# Minibinder variants against a BTB/POZ domain from Ceratobasidium

The target was the BTB/POZ domain of a protein from the fungus Ceratobasidium sp. AG-Ba. BTB/POZ domains are widely known as protein–protein interaction modules. The starting binder was a 77-residue helical minibinder.

Target sequence: MQSSSTPAPDAKASSSEDKSSSEFNADNEHKVHFYNDGNIVLNLQGRLFRVHKSVLSLHSRVFSDMFSLALPPSDAEDADEVQLHDDALKFARVLDALYKGM

Starting binder sequence: SLFFLAMALDEIIDRYGDGGDADEVIEAFIRQAPYFVGLSERQQDWFIEVFARRFNLSDSNTNRLRSYIRDYVRRNR

Folding the sequences together gives this model.
Amino acid sequence: MQSSSTPAPDAKASSSEDKSSSEFNADNEHKVHFYNDGNIVLNLQGRLFRVHKSVLSLHSRVFSDMFSLALPPSDAEDADEVQLHDDALKFARVLDALYKGM
Amino acid sequence: SLFFLAMALDEIIDRYGDGGDADEVIEAFIRQAPYFVGLSERQQDWFIEVFARRFNLSDSNTNRLRSYIRDYVRRNR
Repeated sequence: MQSSSTPAPDAKASSSEDKSSSEFNADNEHKVHFYNDGNIVLNLQGRLFRVHKSVLSLHSRVFSDMFSLALPPSDAEDADEVQLHDDALKFARVLDALYKGM
Repeated sequence: SLFFLAMALDEIIDRYGDGGDADEVIEAFIRQAPYFVGLSERQQDWFIEVFARRFNLSDSNTNRLRSYIRDYVRRNR
């Protein structure tokens, strides 16, 4: 009797151990892409990555422009923490490629 | 998703960088509209403004682009 009240969930199905499995620690920080010398924090629904603007800018003109863009003060969110709604595991794969692929 | 959108837009910039016609680059941007679903209006404006700046879009074209994305997101949430 599996399908108790899980209506083919959109993003996270039975989000128990799978989300907090091997890739995130108890504080929801990614075990690989949470660098002590990082200068931007990406918050994906409570899952945290701490990475380098220089790495993102190296691989993306869009991010390079974003980091240089002067946003309105009311929209300028805080100190280099960005809230995102992306899937954290998919995002980890993107970071893998950026940091491995040079 | 926000990072996939950034990468998709990077491909547009690579493809049209020096000689893109405004109508062509706007059409390419609009094809990425599904990636905007789930983004806040601030996030939407962030990408639109970056793109408009890169391709030197007029204010009129930028406003048309913004309106399209807002409408798409509202209808496809």

The site on the target is largely nonpolar. Its helices offer Leu56, Val62, Phe63, Met66, Phe67, Phe91, Val94, Leu95 and Leu98, its strands add Ile40, Leu42, Val82 and Leu84, and a loop contributes Leu69, Ala70, Leu71, Pro72 and Pro73. Polar and charged groups are set among these: Ser60, Arg61 and Asp65 on one side, Glu81, Gln83, His85 and Asp86 on another. A binder therefore had to cover a greasy surface while answering a few charges.

Structures and binding changes alike were computed with a structure prediction model; nothing was measured in the lab. Each variant was compared with the template, meaning the best design up to that point.

## 1. N61Q

On helix 4 of the binder, the N61Q replacement appeared inconsequential for predicted binding, and the template stayed as it was. Glutamine keeps the amide of asparagine and adds one carbon to the side chain, so the change was mild. Neither the template nor the variant gave a pose reliable enough to read contacts from, so the result could not be tied to the interface.

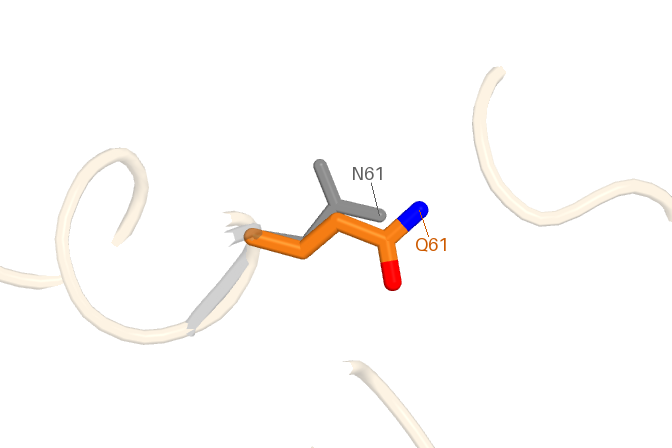
Close-up of N61Q, with the old binder laid onto the new pose, the old side chain in gray and the new one in orange; target residues are blue in this series, but none is close enough to be drawn here. Each close-up shows one of several predicted models, with close polar atoms joined by dashes; a bond that most other predictions lack is treated as absent in the text.

## 2. F4L

Mutant F4L, on binder helix 1: predicted target binding was preserved, and the template was kept. The replacement exchanged an aromatic ring for a smaller, branched side chain that is still nonpolar. That shared character may be why little changed, but with no dependable pose on either side, contacts could not confirm it.

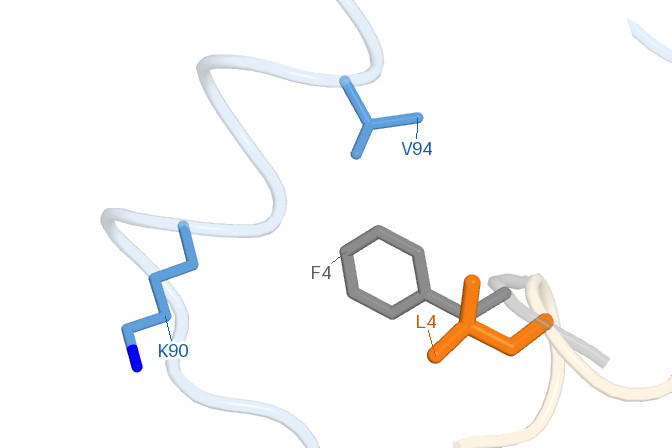
Close-up of F4L near target residues Lys90 and Val94.

## 3. F47E

Carrying F47E on helix 3, the binder was predicted to form a weaker interaction with the target than the template did. The variant was dropped. A large aromatic side chain had given way to a negatively charged one, and the likely cost was the loss of nonpolar surface at this position. The pose was uncertain before and after, so this rests on the chemistry of the side chains alone.

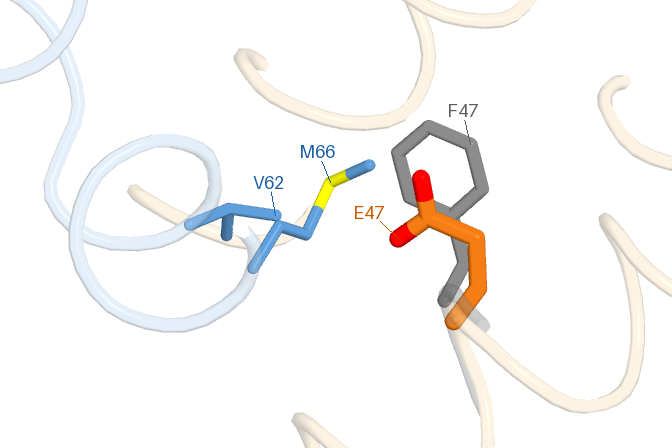
Close-up of F47E near target residues Val62 and Met66.

## 4. A6F and W46Y

This variant combined A6F on helix 1 with W46Y on helix 3. Its predicted affinity, set against the template, came out behind, and neither replacement was carried forward. A6F put a bulky ring where there had been a single methyl group, while W46Y kept an aromatic ring but made it smaller and added a hydroxyl. Either could have done the harm. The two were not separated, and no trustworthy pose was available to help decide.

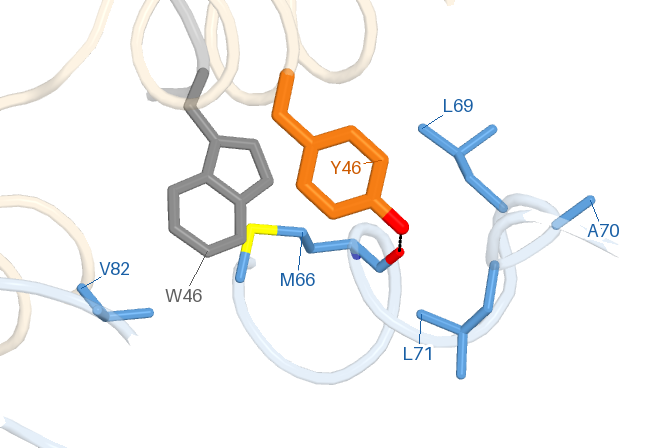
Close-up of W46Y near target residues Met66, Leu69, Ala70, Leu71 and Val82.

## 5. Q43V

Model output for Q43V, on helix 3, indicated improved binding to the target, and the variant became the new template. The template had offered no readable contact for Gln43. In the new model, the binder's Val43 just reached the target's Val82. A nonpolar side chain probably suits that neighbor better than an amide does, although so light a contact may not account for the whole gain.

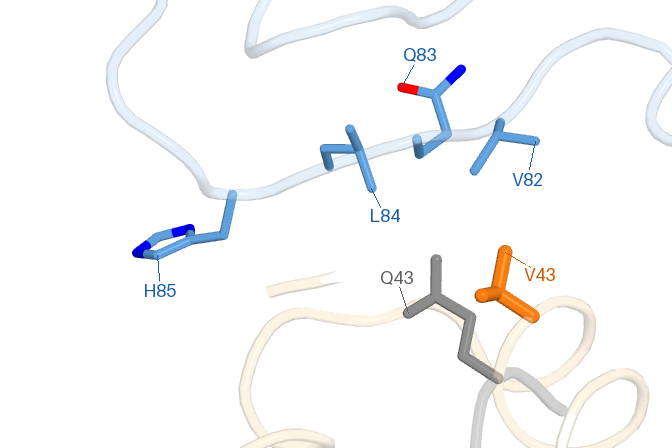
Close-up of Q43V near target residues Val82, Gln83, Leu84 and His85.

## 6. V50R

The V50R replacement, on helix 3, appeared strongly detrimental to predicted binding, and the template was retained. In the template, the binder's Val50 lay against the target's Asp65 and Met66. With arginine there, the model no longer gave a pose that could be relied on. Arginine's charge is opposite to that of Asp65, so charge alone would not have predicted this; the more likely problem was the size of the side chain at a close-packed position.

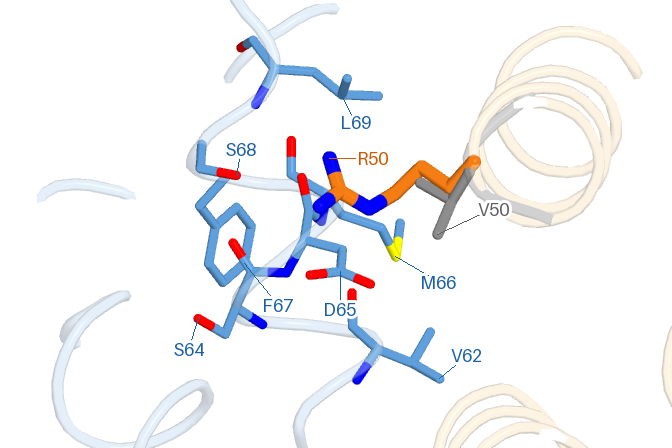
Close-up of V50R, with the variant laid onto the earlier design's pose, near target residues Val62, Ser64, Asp65, Met66, Phe67, Ser68 and Leu69.

## 7. D10Y

Mutant D10Y, on helix 1: predicted target binding was greatly diminished, and the replacement was not kept. The template's Asp10 had been busy. It hydrogen-bonded to the target's Ser60 and to the backbone of Arg61 and Val62, and it formed a salt bridge with Arg61. In the variant, none of this could be seen in a reliable pose. Tyrosine has no negative charge with which to pair with Arg61, which probably explains at least part of the loss.

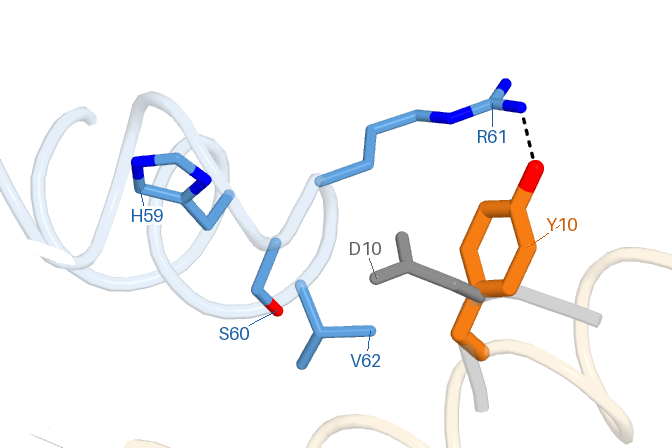
Close-up of D10Y near target residues His59, Ser60, Arg61 and Val62.

## 8. L9K

Carrying L9K on helix 1, the binder was predicted to interact with the target less strongly than the template, which therefore stood. Leu9 had packed against the target's Val62. Lysine brought a positive charge to a nonpolar neighbor, a plausible reason for the drop, though the variant's pose was too uncertain to show where the new side chain went.

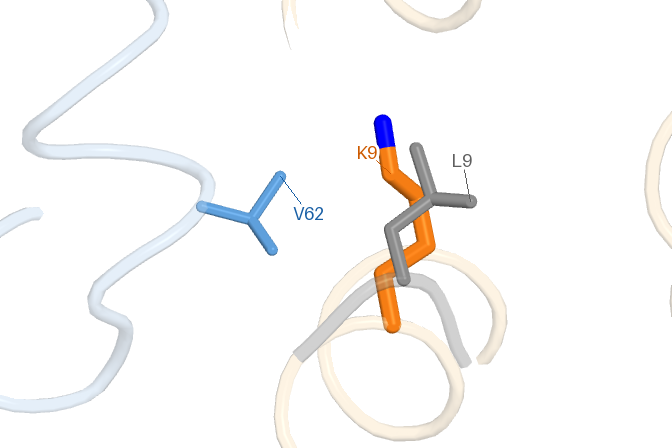
Close-up of L9K near target residue Val62.

## 9. V50A

The predicted affinity of the V50A variant, set against the template, came out far ahead, and alanine at position 50 was carried forward. Like valine before it, the binder's Ala50 packed on the target's Asp65 and Met66. Elsewhere, the binder's Ile13 now met Arg61 and its Trp46 met Ile40. Asp10 gave up its hydrogen bond to the backbone of Val62, and Arg54 no longer sat close to the like-charged Arg61. The smaller side chain may have let helix 3 settle better against the target, which would also fit the failure of arginine here.

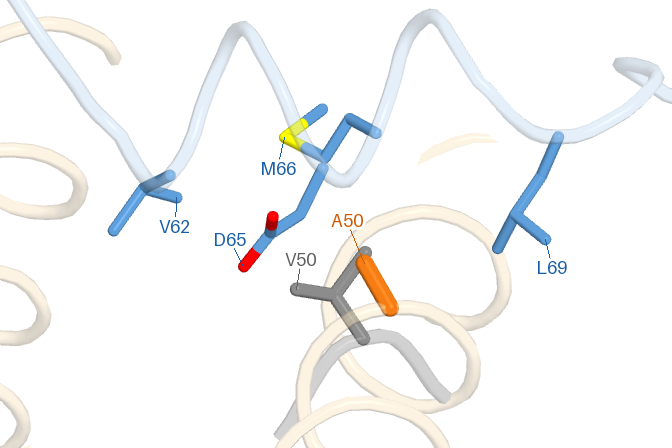
Close-up of V50A near target residues Val62, Asp65, Met66 and Leu69.

## 10. L9A and R54K

L9A on helix 1 was combined with R54K on helix 3. Model output for the pair indicated severely impaired binding to the target, and the template was unchanged. Ala9 still packed on the target's Val62. At position 54, arginine had formed a salt bridge with the target's Asp65, whereas lysine made only slight contact with it. Lysine is also positive, so charge alone did not preserve the pairing. The weakened salt bridge is a reasonable suspect, but the share of L9A is unknown. The binder's Asp10 and Trp46 also changed contacts, with Trp46 leaving Ile40.

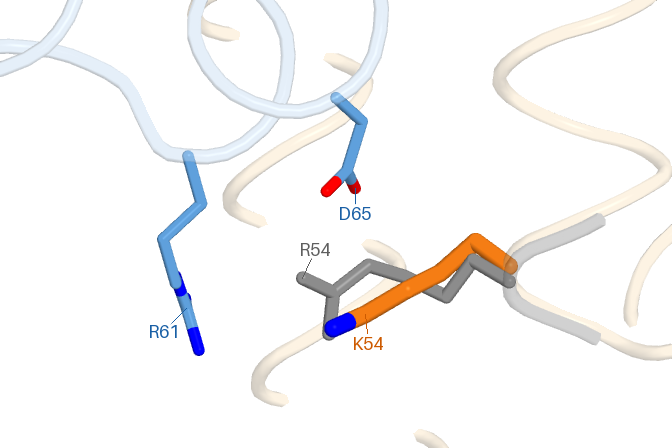
Close-up of R54K near target residues Arg61 and Asp65.

## 11. L2H

The L2H replacement, near the start of helix 1, appeared detrimental to predicted binding, and Leu2 was kept. Leu2 had packed on the target's Phe63 and Leu84; His2 held no lasting contact. The neighboring Phe3 of the binder also lost Leu56, Phe63 and Phe91, while Phe4 picked up Phe91 and Asp86. Histidine is more polar than leucine and probably a poorer match for this greasy patch.

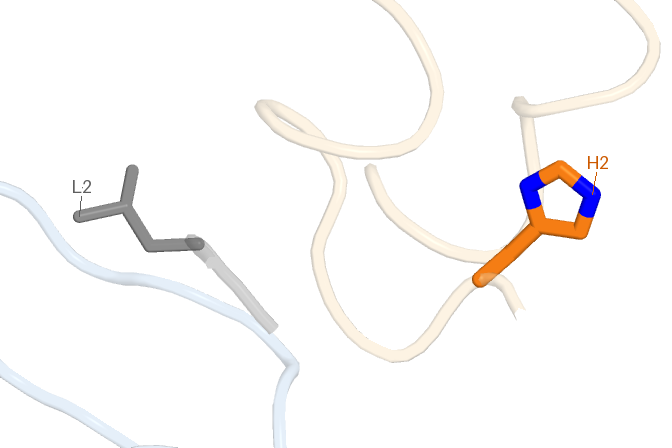
Close-up of L2H, with the old binder laid onto the new pose; no target residue is close enough to be drawn.

## 12. S1R

Mutant S1R, at the binder's first residue: predicted target binding was greatly diminished, and the template remained. Both Ser1 and Arg1 made only marginal contact with the target's Asp86. An arginine beside an aspartate might have been expected to help, so the local contacts do not explain the result. Farther away, the binder's Asp10 stopped packing on Val62 and Trp46 stopped packing on Ile40, but whether these shifts caused the drop is unclear.

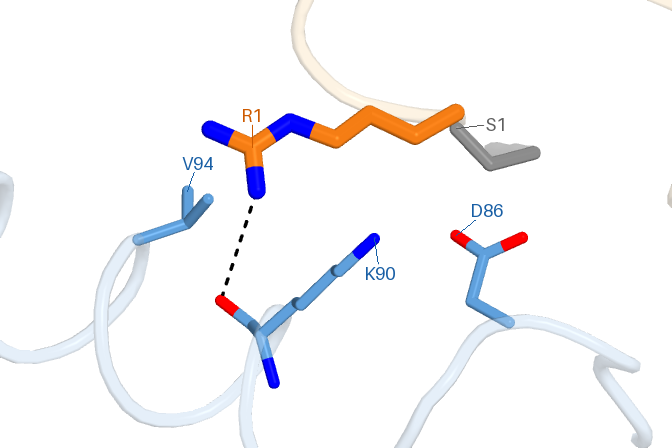
Close-up of S1R near target residues Asp86, Lys90 and Val94.

## 13. A6V and V43Y

This variant paired A6V on helix 1 with V43Y on helix 3. The binder carrying both was predicted to form a weaker interaction with the target than the template, so neither was adopted. Val6 packed on the target's Val62 and Phe63, just as Ala6 had, and Tyr43 made fuller contact with Val82 than Val43 did. The losses lay elsewhere: the binder's Phe3 left Leu56, Asp10 lost its salt bridge with Arg61, and Trp46 left Ile40. Added bulk may have shifted the binder, but the pair does not show which replacement was responsible.

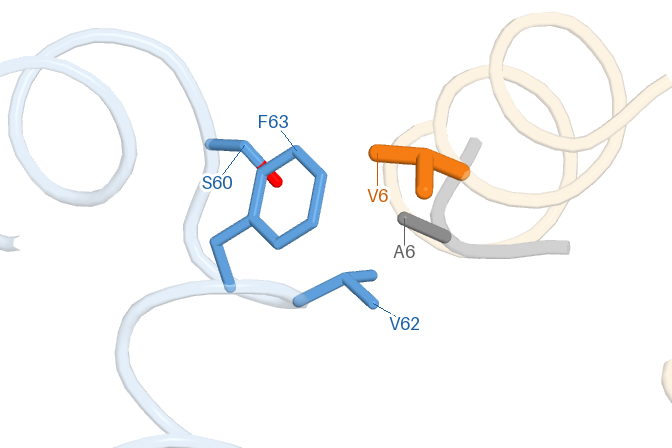
Close-up of A6V near target residues Ser60, Val62 and Phe63.

## 14. R54D

The predicted affinity of the R54D variant, set against the template, came out far behind, and arginine was kept on helix 3. The replacement reversed the charge. Where Arg54 had formed a salt bridge with the target's Asp65, Asp54 placed a second negative charge beside it. Repulsion there is the likely reason for the drop. The binder's Asp10 also lost its salt bridge with Arg61, though it gained a hydrogen bond to the backbone of Val62.

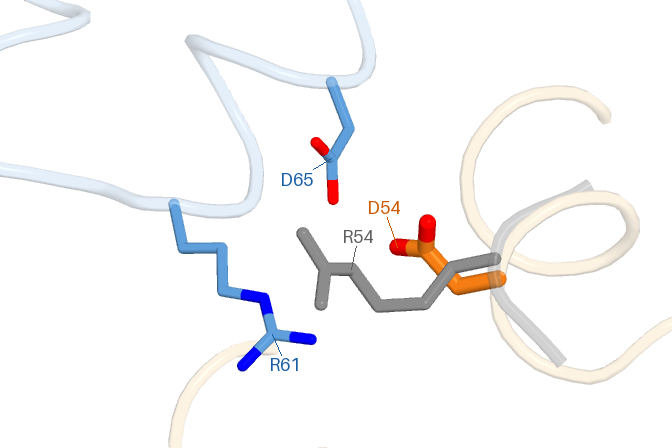
Close-up of R54D near target residues Arg61 and Asp65.

## 15. M7F

Model output for M7F, on helix 1, indicated improved binding to the target, and the variant became the new template. Met7 had made no stable contact. Phe7 lightly touched the target's His59, Ser60 and Leu98, and the larger aromatic surface may have helped there. Two other binder residues also gained contacts: Leu2 packed on Phe91, and Asp10 hydrogen-bonded to the backbone of Val62.

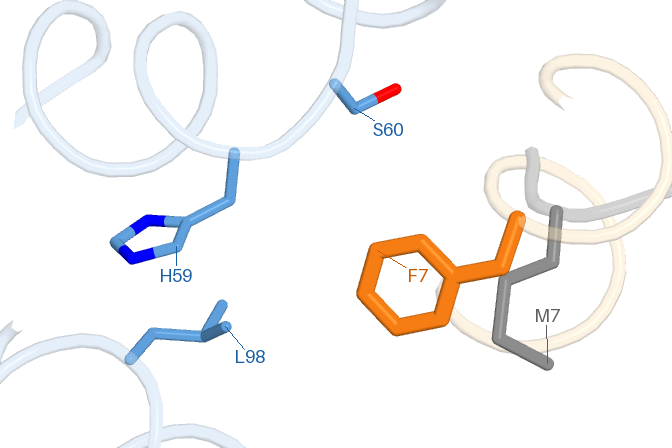
Close-up of M7F near target residues His59, Ser60 and Leu98.

## 16. A6G

The A6G replacement, on helix 1, appeared strongly detrimental to predicted binding, and Ala6 was kept. Alanine had packed on the target's Val62 and Phe63; glycine only grazed them, along with Ser60. The missing methyl group probably left that nonpolar contact too thin. The binder's Phe47 gained a contact with Phe63, which evidently did not make up for it.

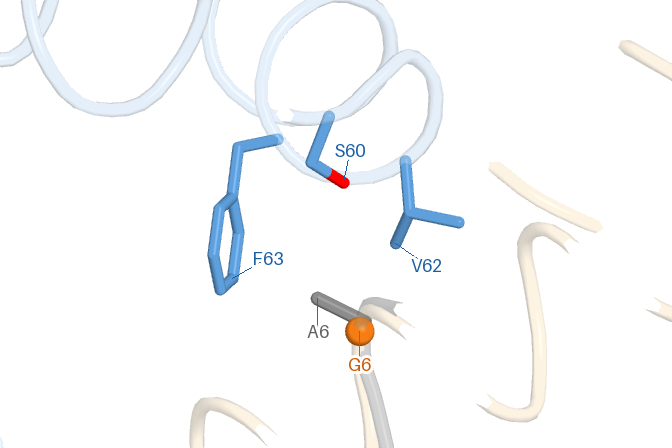
Close-up of A6G near target residues Ser60, Val62 and Phe63.

## 17. S40T and E49L

S40T, in the loop before helix 3, was joined with E49L on that helix. For this double mutant, predicted target binding was preserved, and the template did not change. Thr40 packed on the target's Gln83, which Ser40 had not touched. Leu49 kept the same faint contact with Leu69 and Pro72 that Glu49 had. Position 49 may simply sit too far out for its charge to matter much, but an opposing effect from S40T cannot be excluded.

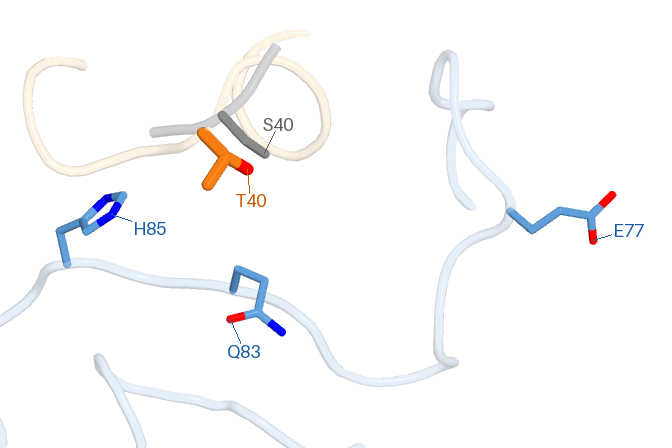
Close-up of S40T near target residues Glu77, Gln83 and His85.

## 18. L5A and I12V

Two helix 1 replacements, L5A and I12V, were made together. Carrying both, the binder was predicted to form a stronger interaction with the target than the template did, and the pair was adopted. Neither position touched the target before or after, so any benefit was indirect, and it cannot be assigned to one of them. Both new side chains are smaller and still nonpolar. The binder's Trp46 gained packing on Val82, while Leu9 lost its contact with Val62.

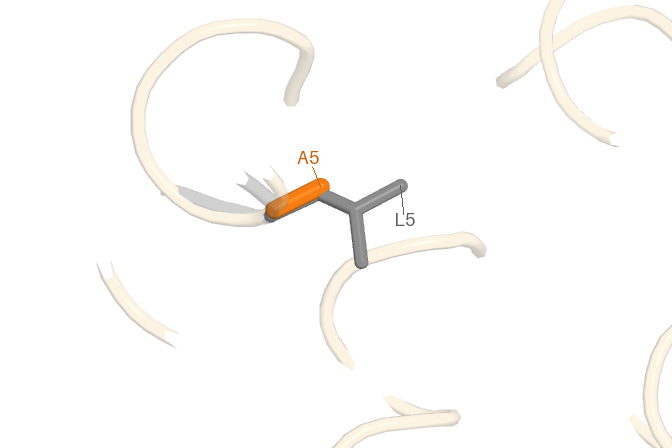
Close-up of L5A; no target residue is close enough to be drawn.

## Final design

The best design overall was the variant from trial 18, which carried L5A, M7F, I12V, Q43V and V50A. It was predicted to bind far better than the starting binder, and its modelled interface was confident.

Final binder sequence: SLFFAAFALDEVIDRYGDGGDADEVIEAFIRQAPYFVGLSERVQDWFIEAFARRFNLSDSNTNRLRSYIRDYVRRNR

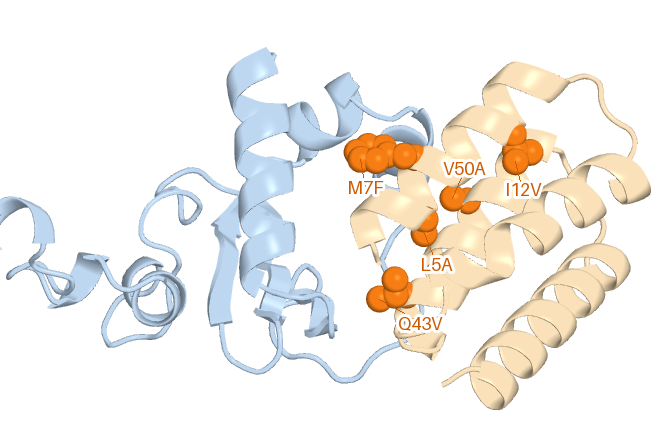
The whole final complex, with the target in pale blue, the binder in pale orange, and the side chains that differ from the start shown as orange spheres.

## What this target wants from a binder

The predictions favored two binder helices sharing the work. On helix 1, Leu2 and Phe3 covered the greasy patch around the target's Phe63 and Phe91, and a polar histidine at position 2 was disfavored. Position 6 favored alanine: glycine was much worse, and the larger valine and phenylalanine appeared only in losing pairs. Position 7 favored phenylalanine over methionine. Position 10 called for a side chain that could hydrogen-bond around Ser60 to Val62, as aspartate did; tyrosine failed there.

On helix 3, the clearest preference was for a small residue at position 50, facing Asp65 and Met66. Alanine beat valine, and arginine was far worse. Position 54 favored arginine, which paired with Asp65; aspartate was strongly disfavored, and lysine did badly in a pair. Trp46 and Phe47 supplied broad aromatic contact around Met66, and a charge at position 47 was disfavored. Valine suited position 43 better than glutamine did.

The predictions advised against bulk where the helices pack closely, negative charge beside Asp65, and arginine at position 1, though the reason for that last result remained unclear. They also suggested that positions away from the target, such as 5 and 12, can matter indirectly.